Our target was a putative auto-transporter adhesin head GIN domain-containing protein from Sphingomonadaceae, possibly a single domain of it: MRTLIVAIPFLFVTACSPSEAGSKPSGVSGARSFAVSGFDSVSLTGPDNVIVRVGGPPSVTATGDTGILARLTVEVVGNQLRIGRDKSSGLSWGGSKGAATVTVALPAIKAASVAGSGDMDIDAVTGASFDGSIAGSGGLNIRQIKADVLSLDVAGSGDAKLAGTAGRAQYSIAGSGGIDAGTLTAGDADISVAGSGGVTAGATGHASVSIVGSGDVEIIGGAKCSVSKIGSGDVTCTR

Our starting binder was a nanobody: DVQLQASGGGSVQAGGSLRLSCVASQNISDFFILGWYRQVPGSQRERVALIMGGGIKYAGSVEGRFTISRDNAKNSIYLQMNNLKPEDSAVYYCRALEDGDYWGQGTQVTVSS

In silico complex, binder last:
């Protein structure tokens, strides 16, 4: 008579107090190395800077303030190298911030994206195609391109600078950002601007230009231009 | 991180239709670029259709046949594919770009003659 009930009260709830929000600079410079490989594209999120060196074995290193370096995240998802910061460090004090510089080496690059306010610099692109994207206010600089097909999309206020050659170039802007490709010679170009942003492009064959808004497009290099525009934007095609 | 789940692929005869869906794990109303891409094994991924700043851009090979759309209440983007051709066979990936560059896992589309 009487069932023995062994009640084990297992209530260990320890609420972790929030630690300091956001990343705080330490004032000490340092470096980190990341053991990653198997990527052919690079994505930058946030305010840090990326330097890409194409043509060597995979390598990822970062330099900067050790407090900022501690918050960097570097991972490969699919074939994409993703560079960003820990989500918990995304909470900001609203004060001054440093940026880390991440140097990436890889044999060849097929795509790059910049999301946020950081900048990416790529020394060379050689291959069948390249796809670049900017979302936000950051920048993408590609010092030398040799590609059959080049695409670049800018959504927001960021800027891109491109140089080299392409068989076909496709440029799209949504917003106020810009594409400076005046030192890139394309065979054919397809250019779309929605908003107030501007494009300078080189083309020798045909250029198709579509504008909605007040943005300006300049085509140099002697291409035959086809233009469709709604709004007050200008298209100039020169030799 | 935003998770994207693509679905709606399958096998269809040439001339048929499919509707692809991509559900995001969070609100997508502020994303700068939403789109669909496709890849044939051994080739590079190509753009198919993008939503950028309220505008839409299609690849020339699909213009007039494919329609991209979004439903912000369901955190979803769609690709309606009509008059499918064997060369449309590929793995289709959805993408969302704002404060990060997010990709779905892909859904296979196979179009037979």
């Amino acid at each position: 008579m009487r069932t023995l009930i062994v009640a084990i009260p297992f209530l260990f709830v320890t609420a972790c107090s929030p630690s300091e929000a956001g990343s705080k600079p330490s004032g000490v410079s340092g470096a980190r190395s990341f053991a990653v490989s198997g990527f052919d594209s690079v994505s930058l999120t946030g305010p840090d800077n990326v330097i890409v060196r194409v043509g060597g074995p995979p390598s990822v290193t970062a330099t900067g303030d050790t407090g900022i370096l501690a918050r960097l995240t570097v991972e490969v998802v699919g074939n994409q190298l993703r560079i960003g910061r820990d989500k918990s460090s995304g909470l900001s004090w609203g004060g001054s911030k440093g940026a880390a510089t991440v140097t990436v080496a890889l044999p060849a690059i097929k795509a790059a994206s910049v999301a946020g306010s950081g900048d990416m610099d790529i020394d060379a692109v050689t291959g069948a195609s390249f796809d670049g994207s900017i979302a936000g206010s950051g920048g993408l600089n590609i010092r030398q391109i040799k590609a059959d097909v080049l695409s670049l999309d800018v959504a927001g206020s960021g800027d891109a600078k491109l140089a080299g050659t392409a068989g076909r170039a496709q440029y799209s802007i949504a917003g106020s950002g810009g594409i400076d490709a005046g030192t890139l010679t394309a065979g054919d170009a397809d250019i779309s601007v929605a908003g107030s942003g501007g494009v300078t492009a080189g083309a020798t064959g045909h250029a198709s230009v579509s504008i909605v808004g007040s943005g300006d497009v300049e085509i140099i290099g002697g291409a035959k231009c086809s233009v469709s525009k709604i709004g007050s934007g200008d298209v100039t095609c020169t030799r | 991180d935003v998770q994207l789940q693509a679905s709606g692929g399958g096998s269809v005869q040439a001339g048929g239709s499919l509707r692809l869906s991509c559900v995001a794990s969070q609100n997508i109303s502020d994303f700068f670029i939403l789109g669909w891409y496709r890849q044939v094994p051994g080739s590079q991924r190509e753009r198919v259709a993008l939503i950028m700043g309220g505008g839409i851009k299609y690849a020339g090979s699909v213009e007039g046949r494919f329609t991209i759309s979004r439903d912000n209440a369901k955190n979803s983007i769609y690709l309606q594919m009509n008059n499918l051709k064997p060369e449309d066979s590929a793995v289709y990936y959805c993408r969302a770009l704002e404060d990060g560059d997010y990709w779905g896992q892909g859904t296979q589309v196979t179009v037979s003659s």

Residues are numbered sequentially along each chain, not by an antibody scheme. All structures and binding outcomes here were computed, not measured.

The site was a stretch of target strands rich in serine and alanine. The binder's CDR1 rested Phe32 and Ile33 against target Ala155. From CDR2, Met52 lay over target Asp153, Ser172 and Ala174, while Lys57 paired with target Asp190. Framework Gln44 hydrogen-bonded to target Ser129, and framework Arg47 paired with target Asp153. In CDR3, Leu97 touched target Ala135, Arg95 hydrogen-bonded to target Ser133, and Asp101 to target Gln80 and Ser113.

The first candidate carried Phe32→Met in CDR1, and predicted affinity rose sharply. Both side chains lay against target Ala135, Gly136 and Ala155, so the contacts alone did not explain it. Perhaps flexible methionine settled onto these small residues more easily than a rigid ring. This became the parent sequence.

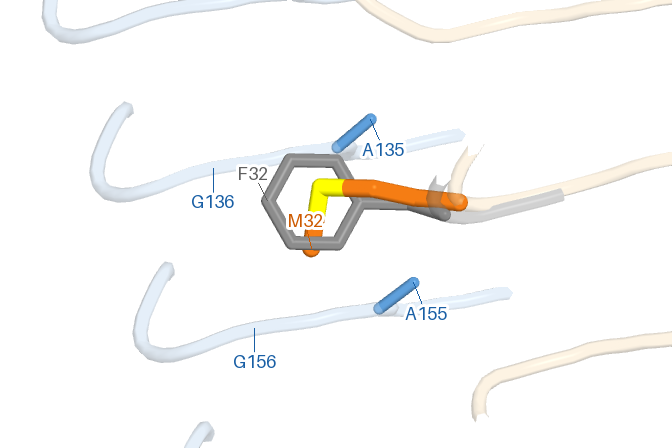
Phe32→Met beside target Ala135, Gly136 and Ala155, with the old side chain gray, the new one orange and the target's residues blue. Only one of the repeated predictions is pictured each time, with dashes for its possible hydrogen bonds; the description keeps to bonds found in a majority of the models.

Met32→Tyr, at the same position, ranked far worse. Tyrosine met the same three target residues, while binder Lys57 traded target Ser192 for Asp190. With two aromatics now well behind methionine, a ring seemed a poor fit here, and Met32 stayed.

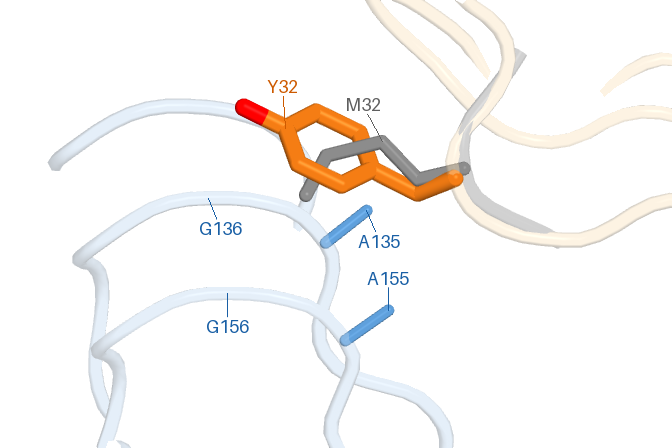
Met32→Tyr beside target Ala135, Gly136 and Ala155.

In CDR3, Leu97→Phe gave a predicted loss. Leucine had touched target Ala135, and the ring also covered target Ser113, Val114, Ala115 and Ser133, while binder Lys57 lost its hydrogen bond to target Ser192. Covering more of this partly polar surface evidently was not enough.

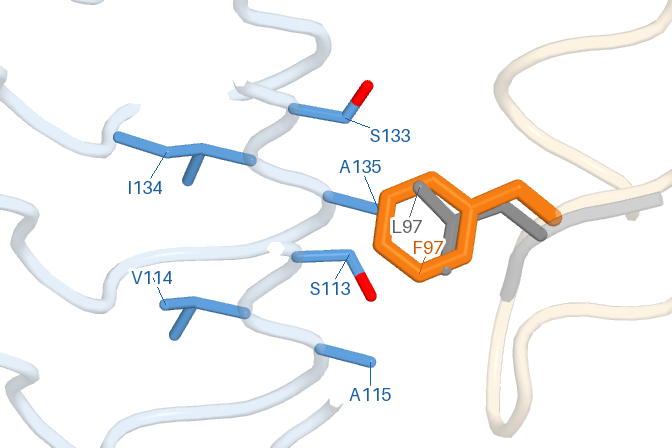
Leu97→Phe with target Ser113 to Ala115 and Ser133 to Ala135.

With Asp99→Leu, further along CDR3, predicted affinity fell steeply. Aspartate had formed a salt bridge with target Lys87, whereas uncharged leucine only grazed target Ala115 and Ala135. The binder also shifted, drawing its Met32 off target Ala135, so the cost may have extended beyond the missing charge.

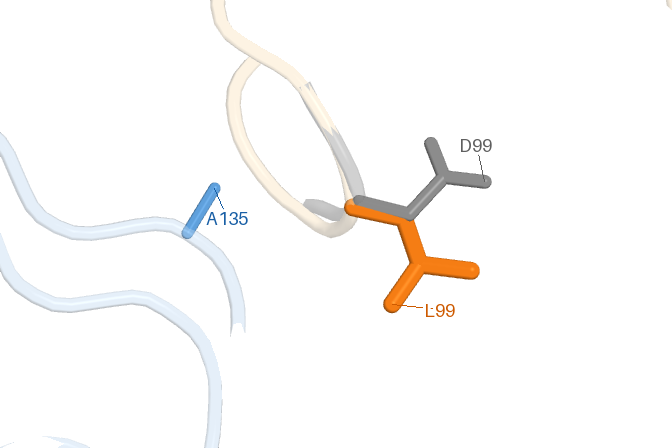
Asp99→Leu near target Ala135, with the parent overlaid on the candidate's pose.

The neighboring substitution Glu98→Gly ranked better. Neither residue did more than brush target Ala115 and Ala135. However, binder Leu97 now also reached target Ser113 and Ser133, and binder Lys57 exchanged its hydrogen bond to target Ser192 for a salt bridge with target Asp190. Glycine may have freed the loop to settle. This candidate became the parent sequence.

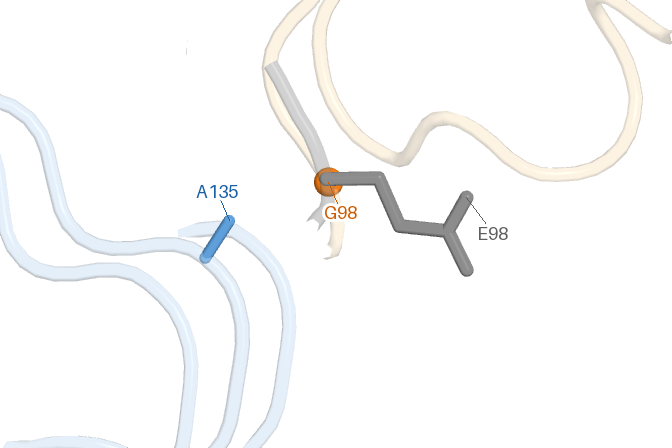
Glu98→Gly near target Ala135.

Predicted affinity was lower with Asp101→Glu in CDR3. The longer acid kept the hydrogen bonds to target Gln80 and Ser113 and added one to target Ser43. Yet it no longer nestled against Gln80, and binder Leu97 left target Ser113, suggesting that the extra length disturbed the local fit.

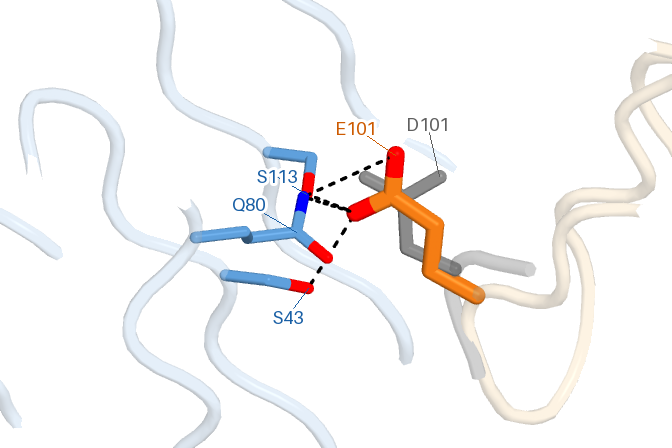
Asp101→Glu with target Ser43, Gln80 and Ser113.

Leu97→His ranked worse. Histidine kept leucine's partners, reached target Ile134, and hydrogen-bonded to target Ser133 and the backbone of target Val114. Meanwhile, binder Arg95 lost its own bond to Ser133, and binder Gln44 lost its bonds to target Ser129. The new polar contacts may have come at the expense of more useful ones.

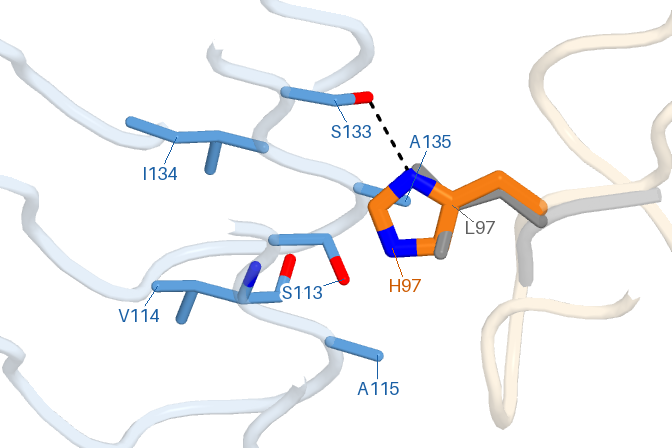
Leu97→His with target Ser113 to Ala115 and Ser133 to Ala135.

Arg95→Ser, at the base of CDR3, produced a large predicted loss. Arginine had hydrogen-bonded to target Ser133, a distance serine was probably too short to span. The candidate could not be placed reliably on the target, so its contacts remained unknown.

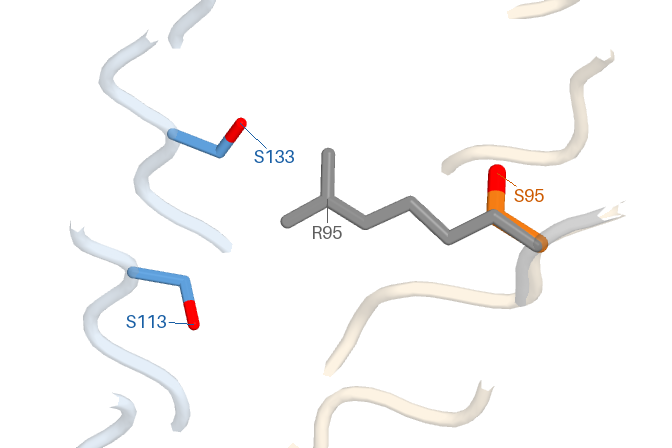
Arg95→Ser near target Ser113 and Ser133, with the candidate overlaid on the parent's pose.

After Gly100→Thr in CDR3, predicted affinity was much lower. Glycine had only skimmed target Thr45 and Ala115, and threonine sat against Thr45. That added contact did not account for the result, though a branched side chain may have restricted a loop shape that glycine allowed.

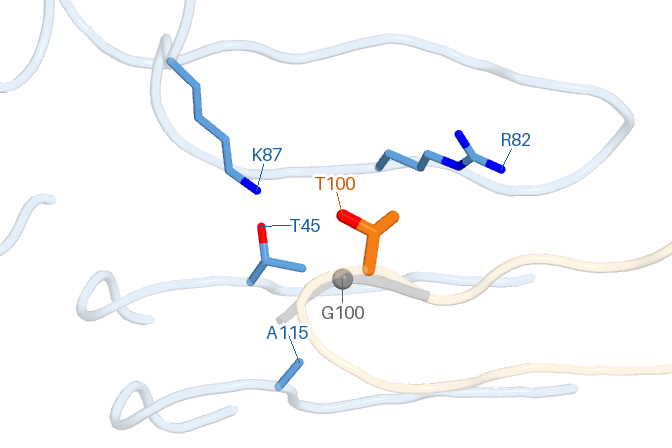
Gly100→Thr with target Thr45, Arg82, Lys87 and Ala115.

Tyr102→Val, at the end of CDR3, left predicted affinity about level. Both residues made only glancing contact with target Arg82, so the ring appeared to contribute little. The parent sequence kept its tyrosine.

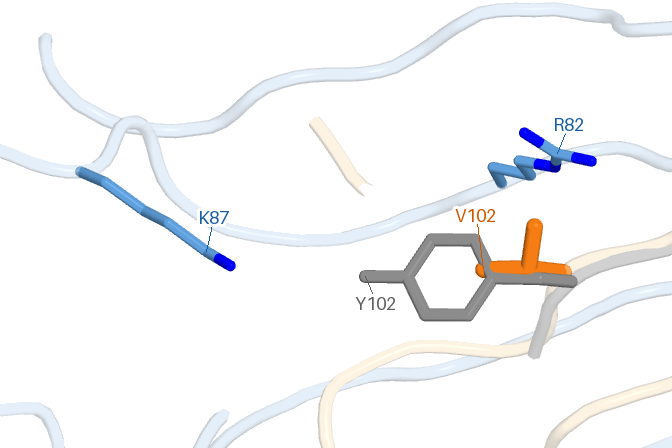
Tyr102→Val near target Arg82 and Lys87.

The candidate with Asp101→Leu ranked far worse. Leucine's side chain could not hydrogen-bond to target Gln80 or Ser113, and instead lay across target Ser113, Ala115, Ser133 and Ala135. The binder moved, and its Gln44 lost contact with target Lys110 and the Ser129 backbone. Aspartate had probably helped hold the binder in register.

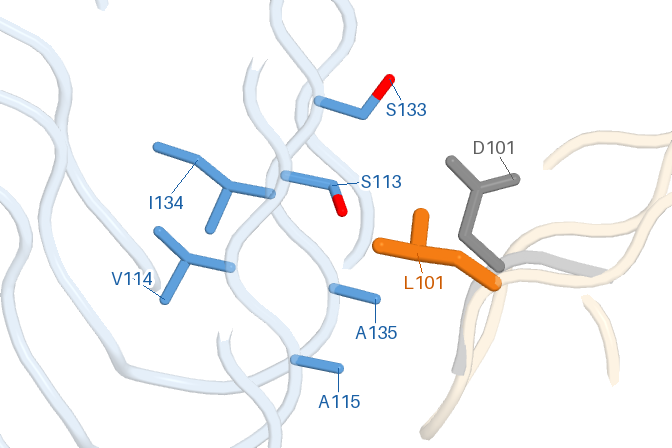
Asp101→Leu with target Ser113, Ala115, Ser133 and Ala135, the parent overlaid on the candidate's pose.

Leu97→Phe/Gly98→Leu brought a large predicted loss. Phenylalanine added target Ala115 to its position's contacts, while Leu98 hardly reached the surface. Binder Gln44 lost its hydrogen bonds to target Ser129. Both the ring and a stiffer loop were plausible causes, but this candidate could not separate them.

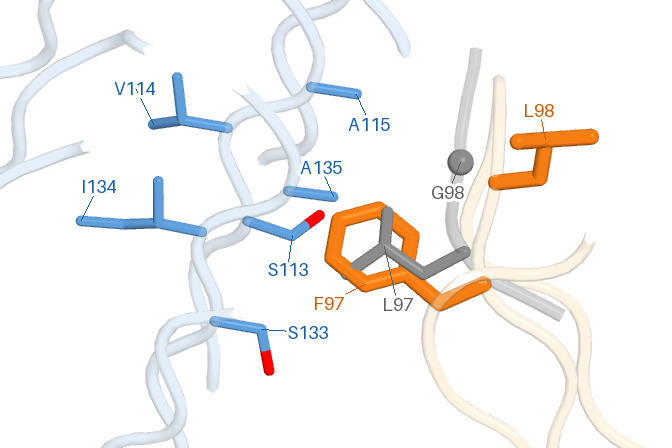
Leu97→Phe/Gly98→Leu with target Ser113 to Ala115 and Ser133 to Ala135.

In CDR2, Gly55→Ile/Lys57→Arg gave a predicted gain. Glycine had made no lasting contact, whereas isoleucine rested on target Ser192, Val193 and Ala194. Arginine kept lysine's salt bridge to target Asp190 and lay along target Gln170. It also hydrogen-bonded to target Ser172 and the backbones of target Tyr171 and Asp190, as suits a side chain with several donors. Either substitution or both could have been responsible, and both entered the parent sequence.

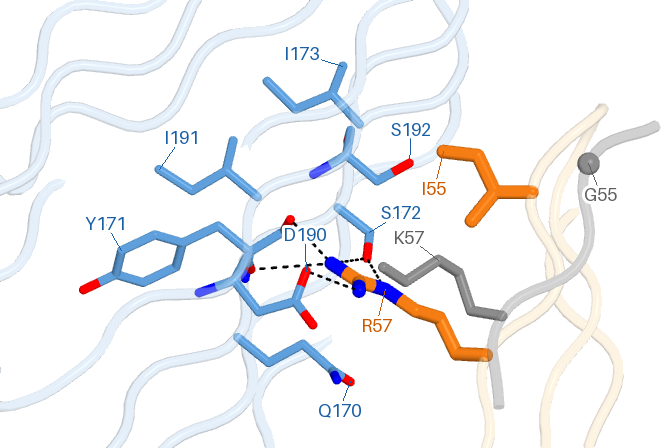
Gly55→Ile/Lys57→Arg with target Gln170 to Ile173 and Asp190 to Ser192.

Back in CDR3, Asp99→Ile/Asp101→Glu ranked about the same as the parent sequence. Asp99 was by now only lightly touching the target, as was its replacement. Glu101 kept the bond to target Ser113 but exchanged target Gln80 for Ser133, and the binder shifted. The contacts did not reveal why this pair was tolerated when similar single substitutions in earlier parents were not. It was not carried forward.

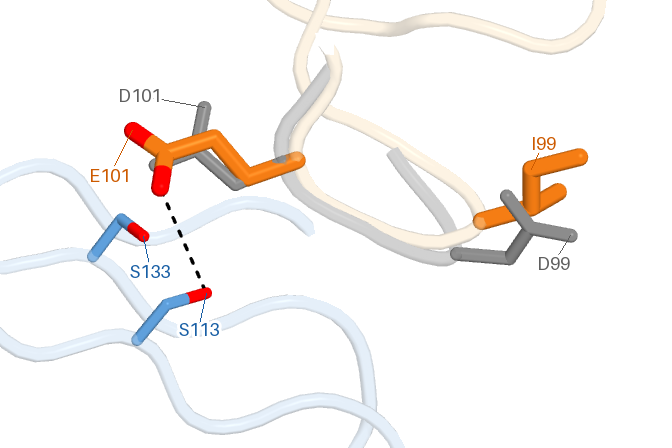
Asp99→Ile/Asp101→Glu near target Ser113 and Ser133, the parent overlaid on the candidate's pose.

With Asp101→His, predicted affinity fell. Histidine gave up the bonds to target Gln80 and Ser113, spread over the neighboring strands, and bonded to target Ser133 and the backbone of target Val114. The binder slid, taking Met32 off target Ala135 and Ile33 off target Ala155. Broader contact apparently did not make up for aspartate's placement.

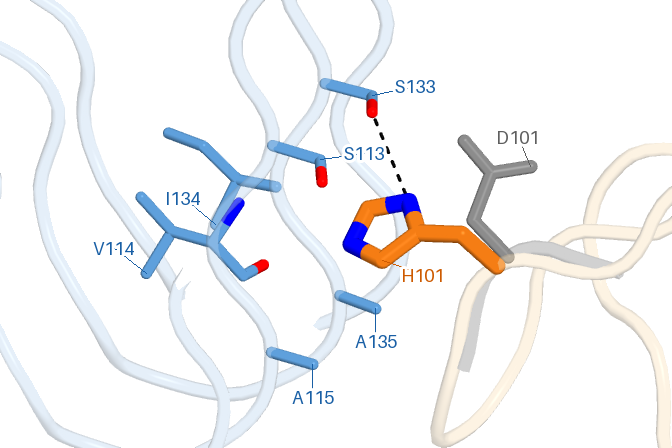
Asp101→His with target Ser113 to Ala115 and Ser133 to Ala135, the parent overlaid on the candidate's pose.

The best design overall carried Phe32→Met/Gly55→Ile/Lys57→Arg/Glu98→Gly. It ranked far better than the start, and its interface was predicted with confidence.

Its sequence was: DVQLQASGGGSVQAGGSLRLSCVASQNISDFMILGWYRQVPGSQRERVALIMGGIIRYAGSVEGRFTISRDNAKNSIYLQMNNLKPEDSAVYYCRALGDGDYWGQGTQVTVSS

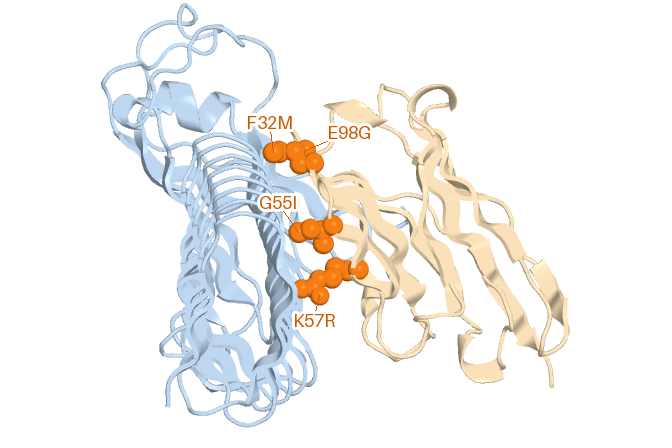
The final complex, with the target pale blue, the binder pale orange and the side chains that differ from the start as orange spheres.

So what did this target want from a binder? The predictions favored nonaromatic, hydrophobic side chains over its small residues: binder Met32 on target Ala135 and Ala155, and binder Leu97 on target Ser133 and Ala135. In CDR2 they favored, as a pair, Ile55 over target Ser192 to Ala194 and Arg57 at target Asp190. In CDR3 they favored a long Arg95 reaching target Ser133, a short, acidic Asp101 bonding to target Gln80 and Ser113, and glycines at 98 and 100. Binder Ile33, Gln44, Arg47 and Met52 also carried the interface, though they were never varied.

The predictions argued against rings at binder positions 32 and 97, serine at 95, leucine at 99, threonine at 100, and replacing Asp101 on its own. Extra contacts generally ranked worse when they came with a loss of existing hydrogen bonds.